The target was an arthropod protein containing a PNT domain, a compact helical fold. The site combined helical residues, both hydrophobic and charged, with neighbouring loops and the two ends of the chain.

Target sequence: MPAQVPPLTPGTNKKMTEALKASFASWEKEQIKLNIVKDPREWNETAVEHWLSWAIREFSLEGVKLQQFCMRGKDICAMGKEAFLARAPPFMGDILWEHLEILQKGVEYTDCYPP

The binder was a nanobody, with this starting sequence: QVQLVESGGGLVQAGGSLRLSCAASGFTLPFTAIGWYRQAPGKEREFVAAIPIRSGNTYYADSVKGRFTISRDNAKNTVYLQMNSLKPEDTAVYYCAVTFLWNIGKPEKPDYWGQGTQVTVSS

Residues were numbered sequentially along each chain, without an antibody numbering scheme. All structures and binding effects were computed estimates that only experiments could confirm. Each design was made from the running best and compared with it.

The first design carried Y59K in CDR2, and the modelled interaction got stronger. The nanobody's Tyr59 had rested on target Pro90 and Phe91 and hydrogen-bonded to Asp94. Lysine kept only the Phe91 contact, while the nanobody's Arg54 gained a backbone hydrogen bond to target Lys81. A positive charge may have suited the surroundings of the acidic Asp94, although no salt bridge appeared. This became the running best.

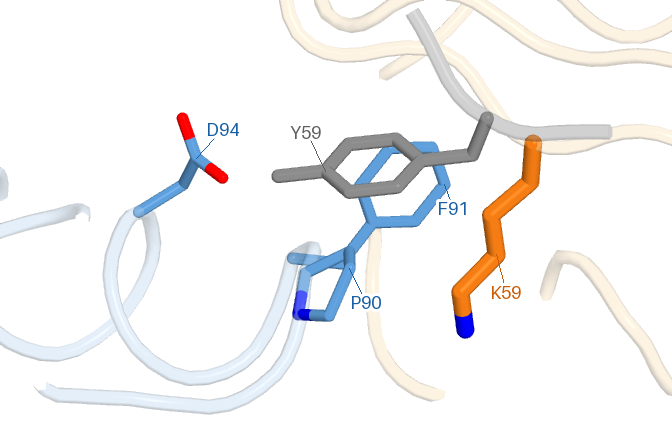
Y59K near target Pro90, Phe91 and Asp94, with the old side chain gray, the new one orange and target residues blue. Dashes in these pictures mark polar contacts in a single prediction; the text follows the consensus of the predictions, so the two can differ.

With F31L in CDR1, the design was a much poorer predicted binder. Phenylalanine had lain against target Leu20, Phe24, Ile95, Glu98, His99 and Ile102, with its backbone hydrogen-bonded to Glu98. A smaller side chain might have filled this patch less well, but the variant could not be placed reliably, leaving the cause uncertain.

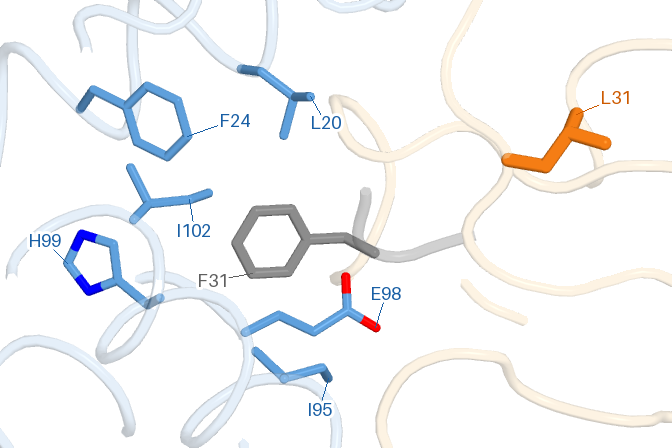
F31L laid onto the earlier pose, beside target Leu20, Phe24, Ile95 and Glu98.

Combining G26K, L29K, N57R and W102E was expected to reduce affinity sharply, and no dependable pose emerged. Every new side chain was charged. The nanobody's Leu29 had touched target Met16, Asn57 had hydrogen-bonded to target Asp94, and Trp102 in CDR3 had covered target Phe59 and Ile95. Charges on formerly hydrophobic contacts were a plausible cost, since burying a charge strips away its water.

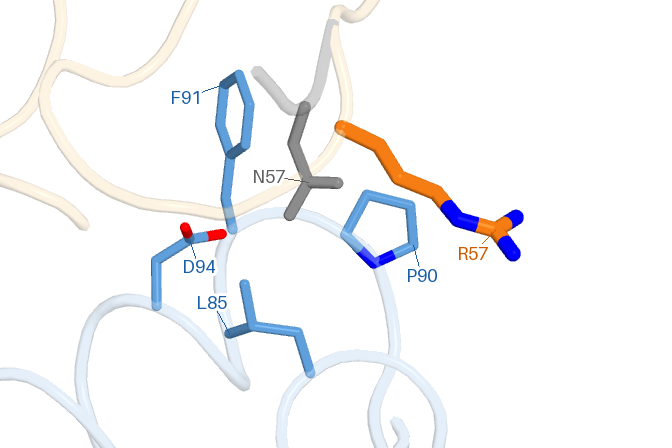
N57R superimposed on the earlier pose, near target Pro90, Phe91 and Asp94.

A design with L29I, F31Y and A50G came out far behind in the prediction, also without a trustworthy pose. It changed the branching of the side chain touching target Met16, added a hydroxyl to the ring beside target Leu20 and Phe24, and removed a methyl group from target Phe91. Any of these could have disturbed a close fit.

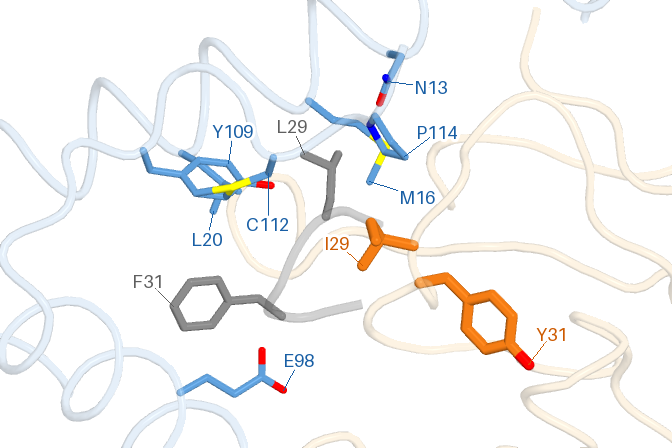
F31Y and L29I laid onto the earlier pose, near target Met16, Leu20 and Glu98.

The modelled interaction got weaker with S55G in CDR2 and T99V in CDR3. Glycine lacked the hydroxyl through which serine had bonded to target Asp94, and the nanobody's Asn57 lost its hydrogen bond to that residue too. Valine gave up threonine's faint contact with target Met16. Leaving the Asp94 carboxylate with fewer partners may have contributed.

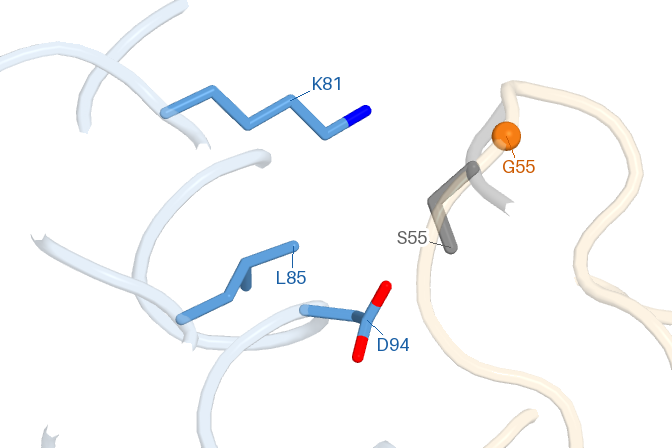
S55G beside target Lys81, Leu85 and Asp94.

F31L returned alongside I104V and P110A in CDR3, and the design was expected to be a stronger binder. Leucine kept target Leu20, Phe24, Ile95 and Glu98 but no longer reached His99 or Ile102. Valine touched target Phe91 as isoleucine had, and nanobody position 110 made no lasting contact either way. The contacts did not explain the gain, though the contrast with F31L alone suggested that its effect depended on CDR3. All three substitutions entered the running best.

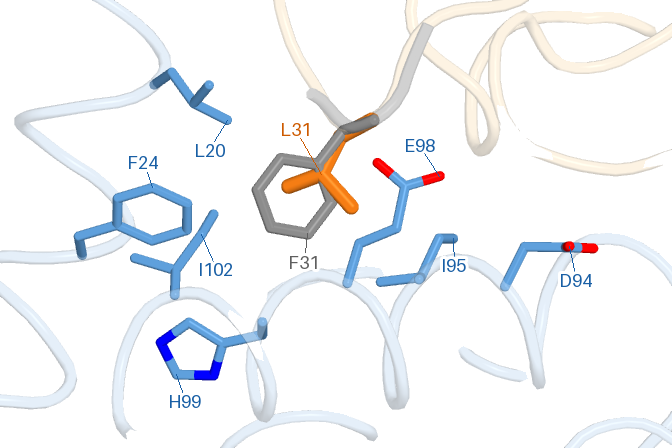
F31L among target Leu20, Phe24, Ile95, Glu98, His99 and Ile102.

Pairing S55G with Y112D in CDR3 left the predicted affinity about the same. Aspartate retained target Leu8 and Thr12 but lost tyrosine's contact with Met16 and its hydrogen bond to the Asn13 backbone. Serine's bond to target Asp94 disappeared, while the nanobody's Asn57 gained a backbone hydrogen bond there, perhaps compensating. The running best was unchanged.

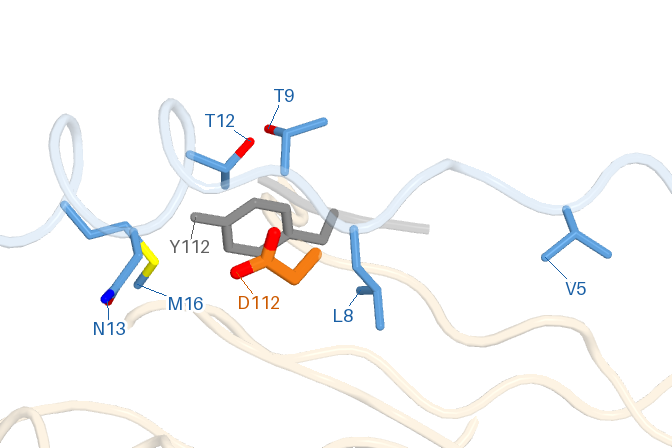
Y112D near target Leu8, Thr12, Asn13 and Met16.

Together, L31F, I34M, P52V and R54S gave a poorer predicted binder. Phenylalanine regained target His99 and Ile102, valine added a contact with Asp94, and methionine stayed clear of the target. Serine hydrogen-bonded to target Glu98 but gave up arginine's salt bridge to Glu101, along with its unfavourable closeness to Lys105. The lost bridge or an internal effect of methionine may have outweighed the added packing.

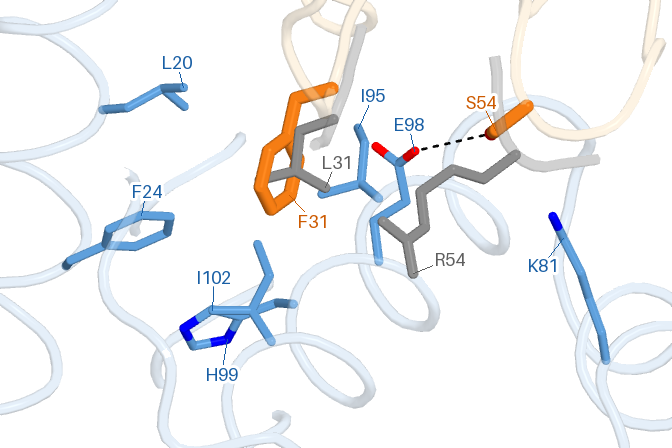
L31F and R54S near target Phe24, Lys81, Glu98 and Ile102.

The set F27Y, P30W, A50F and F100Y was expected to reduce affinity. Each substitution added bulk, and the nanobody shifted on the target. Tyrosine at 27 reached target Leu8, and phenylalanine at 50 stayed on Phe91. Tryptophan lost proline's contact with target Leu20 and extended towards Glu101 and Lys105, while tyrosine at 100 bonded to the Met16 backbone but lost Ala19. The larger side chains may have been hard to accommodate together.

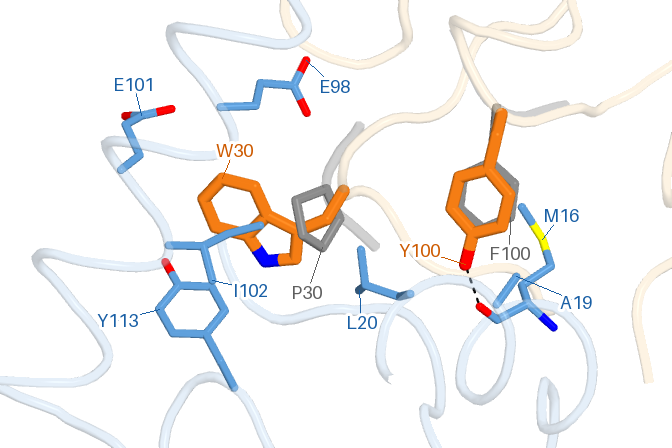
P30W and F100Y near target Met16, Ala19, Leu20 and Glu101.

With L29S and L31F, the prediction was essentially level. Serine exchanged leucine's packing against target Met16 and Leu20 for a hydrogen bond to Tyr109, and phenylalanine spread onto His99, Ile102 and Tyr109. The pose moved, taking the nanobody's Pro30 off target Leu20 and Ile102. Gains and losses apparently cancelled, and neither substitution was kept.

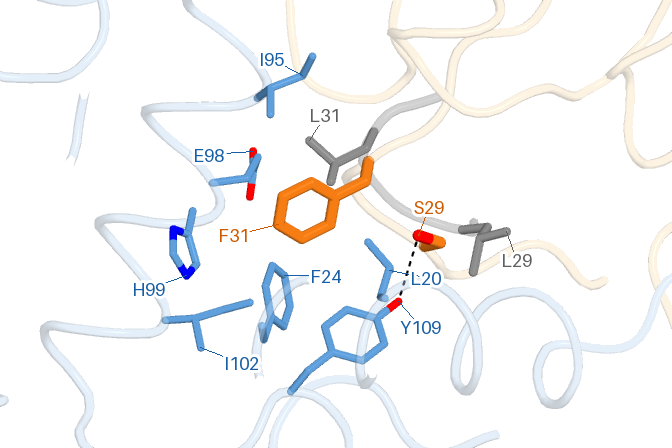
L29S and L31F near target Leu20, His99, Ile102 and Tyr109.

L31Y with L101Y made the modelled interaction much weaker. Tyrosine at 31 added contacts with target Phe59 and His99, and tyrosine at 101 in CDR3 kept Phe91, Asp94 and Ile95 while hydrogen-bonding to Glu98. The nanobody's Asn57 left target Phe91, but the contacts hardly explained so large a decline. Crowding, or burial of a hydroxyl among hydrophobic residues, was possible.

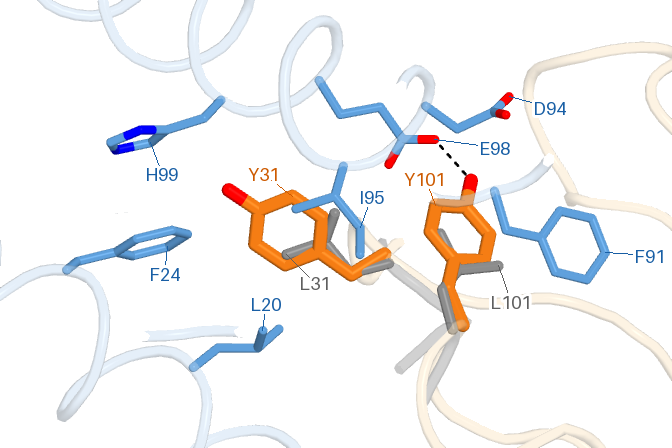
L31Y and L101Y around target Phe24, Phe91, Ile95 and Glu98.

Three CDR3 substitutions, V98M, F100V and L101F, put the design far behind in the prediction. The nanobody's Phe100 had covered target Met16, Ala19 and Leu20, whereas valine only grazed Met16. Methionine at 98 lost target Met16, and phenylalanine at 101 reached the same residues as leucine. Uncovering the hydrophobic face of the Met16 helix was a likely contributor.

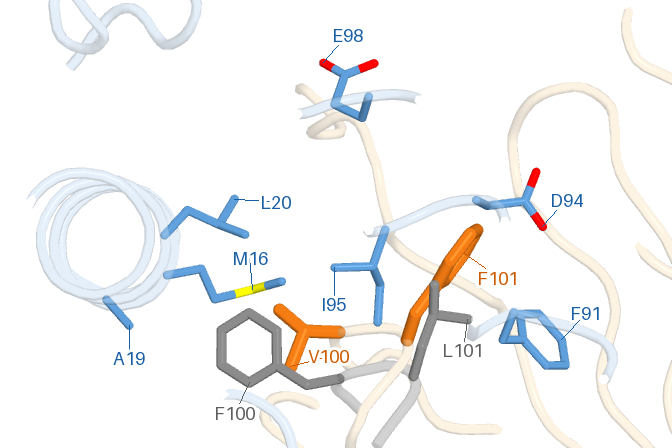
F100V and L101F near target Met16, Ala19, Leu20, Phe91 and Ile95.

T28I in CDR1, combined with Y112D, was expected to enhance affinity. Neither threonine nor isoleucine held a contact with the target. Aspartate again kept target Leu8 and Thr12 while losing Met16 and Asn13, and the nanobody's Phe100 lost target Ala19. These contacts did not account for the improvement, which might have arisen from loop conformation. Both substitutions were carried into the running best.

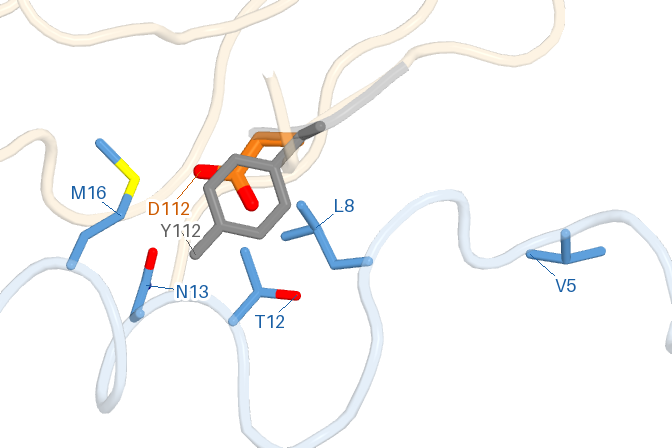
Y112D beside target Leu8, Thr12, Asn13 and Met16.

On its own, I34M in CDR1 gave a poorer predicted binder. Neither side chain made steady contact with the target, so the cost was presumably indirect. The branched isoleucine may have supported the loop better than the flexible methionine.

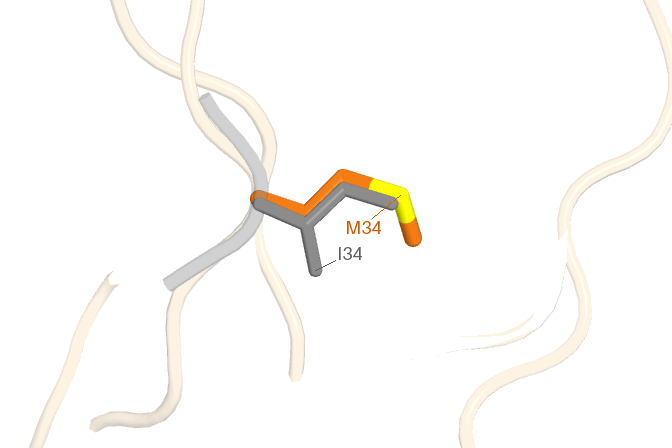
I34M, with no target residue close enough to be drawn.

A design bearing I51M, R54N, L101I and D111S was expected to bind about as well as the running best. Methionine brushed target Phe91 as isoleucine had, and asparagine replaced arginine's packing on Glu98 with a hydrogen bond. Isoleucine at 101 kept target Phe91 and Ile95 but lost Asp94, and serine loosened the contact with Thr12. The main hydrophobic contacts survived, which may explain the tolerance. None of the substitutions was retained.

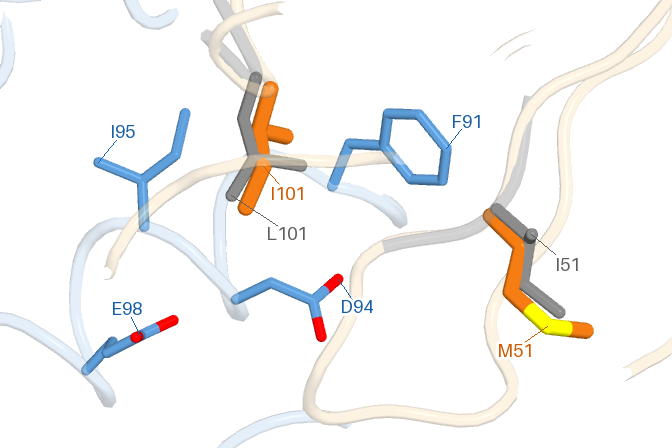
L101I and I51M near target Phe91, Asp94 and Ile95.

The modelled interaction weakened with F27A, L31T, T58S and D112Y. Alanine's backbone and the restored tyrosine both hydrogen-bonded to target Asn13, and serine remained marginal. The small, polar threonine at 31, however, lost target Phe24 and Ile95. As the pose shifted, the nanobody's Pro30 left target Leu20 and Ile102, and its Ala50 left Phe91. The new polar contacts apparently did not repay the lost hydrophobic packing.

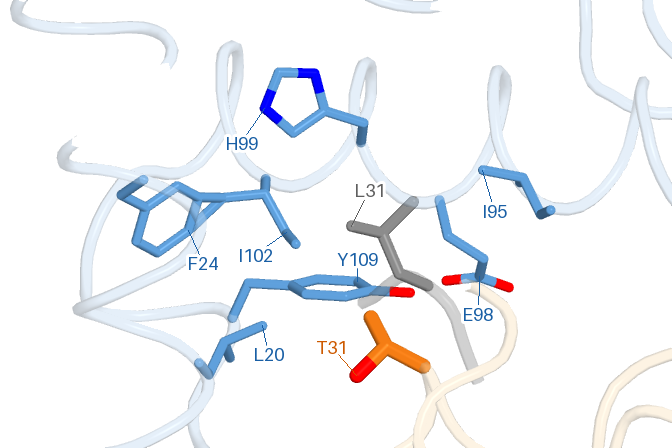
L31T among target Leu20, Phe24, Ile95, Glu98 and Tyr109.

L29K, L31E, S55N and D112Y produced a far poorer predicted binder whose position on the target was unresolved. Charges replaced the leucines that had touched target Met16, Leu20, Phe24 and Ile95. Glutamate at 31 would also have sat near target Glu98, inviting repulsion, although the other substitutions could have shared the blame.

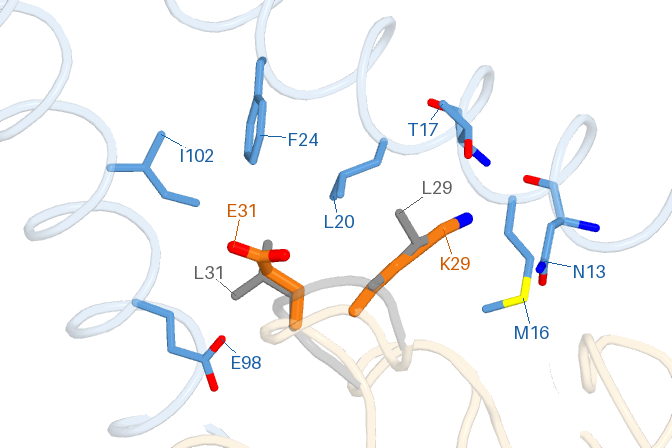
L29K and L31E overlaid on the earlier pose, near target Met16, Leu20, Phe24 and Glu98.

With L29Y, P52V, S55G and T99V, the design came out ahead in the prediction. Leucine at 29 had touched only target Met16. Tyrosine also lay against Thr17, Leu20 and Pro114 and hydrogen-bonded to Thr17 and the Asn13 backbone, a good match for a partly polar surface. Valine at 52 added target Asp94, glycine traded serine's Asp94 bond for a backbone bond to Lys81, and valine at 99 made no steady contact. The nanobody's Leu31 lost target Leu20.

Because S55G and T99V had earlier lowered predicted affinity as a pair, L29Y and P52V were the likelier contributors, though neither was isolated. All four joined the running best.

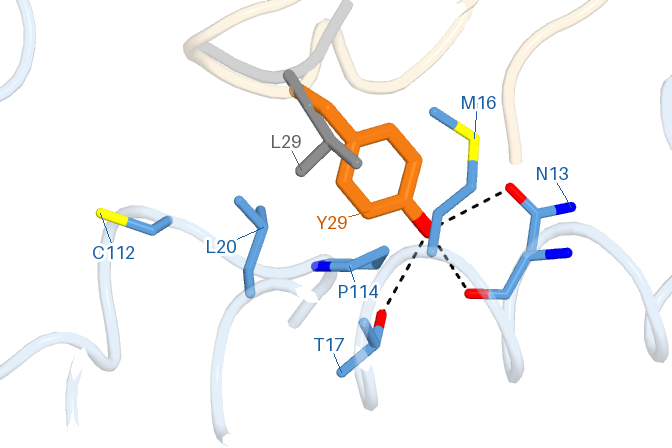
L29Y beside target Asn13, Met16, Thr17, Leu20 and Pro114.

A50T with F100A was expected to reduce affinity greatly. Threonine still touched target Phe91, but alanine kept only Met16 of the patch that phenylalanine had covered, losing Ala19 and Leu20. The pose shifted, and the nanobody's Tyr29 lost its bond to the target Asn13 backbone. As with F100V, removing the ring was a plausible cause, though it was never tested alone.

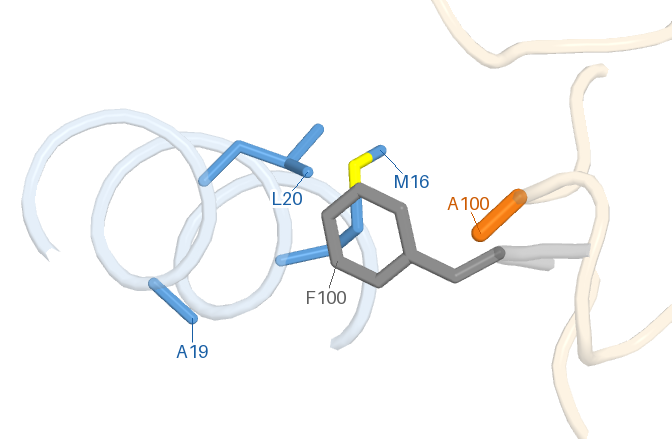
F100A facing target Met16, Ala19 and Leu20.

The best design overall was therefore the one that had added L29Y, P52V, S55G and T99V to the earlier Y59K, F31L, I104V, P110A, T28I and Y112D. It was expected to be a much stronger binder than the starting nanobody, and its interface was modelled with confidence.

Final sequence: QVQLVESGGGLVQAGGSLRLSCAASGFIYPLTAIGWYRQAPGKEREFVAAIVIRGGNTKYADSVKGRFTISRDNAKNTVYLQMNSLKPEDTAVYYCAVVFLWNVGKPEKADDWGQGTQVTVSS

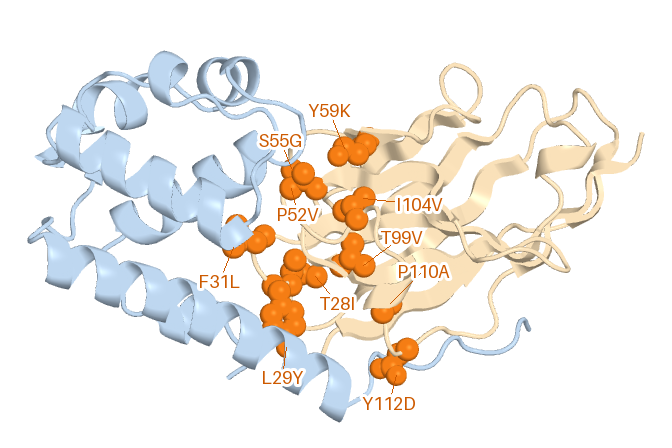
The final complex, with the target pale blue, the nanobody pale orange and side chains that differ from the start as orange spheres.

Overall, the predictions favoured hydrophobic cover of two neighbouring target regions. Around target Met16, Ala19 and Leu20, they favoured the nanobody's Phe100, with Pro30 nearby and Tyr29 supplying both a ring and hydrogen bonds. Around target Phe59, Phe91 and Ile95, the nanobody relied on Trp102, leucine or isoleucine at 101, and the compact Ala50, Val52 and Val104, with Lys59 alongside. Nanobody position 31 suited leucine or phenylalanine, depending on context. Polar partners belonged at the margins, where the nanobody's Asn57 met target Asp94, its Asp111 met Lys15, and its Asp112 met Thr9 and Thr12.

Mostly on the evidence of combined substitutions, the predictions disfavoured charges at nanobody positions 29, 31 and 102, tyrosine or threonine at 31, a small side chain at 100, and several bulky additions at once. They also favoured keeping the nanobody's Ile34, which mattered without touching the target.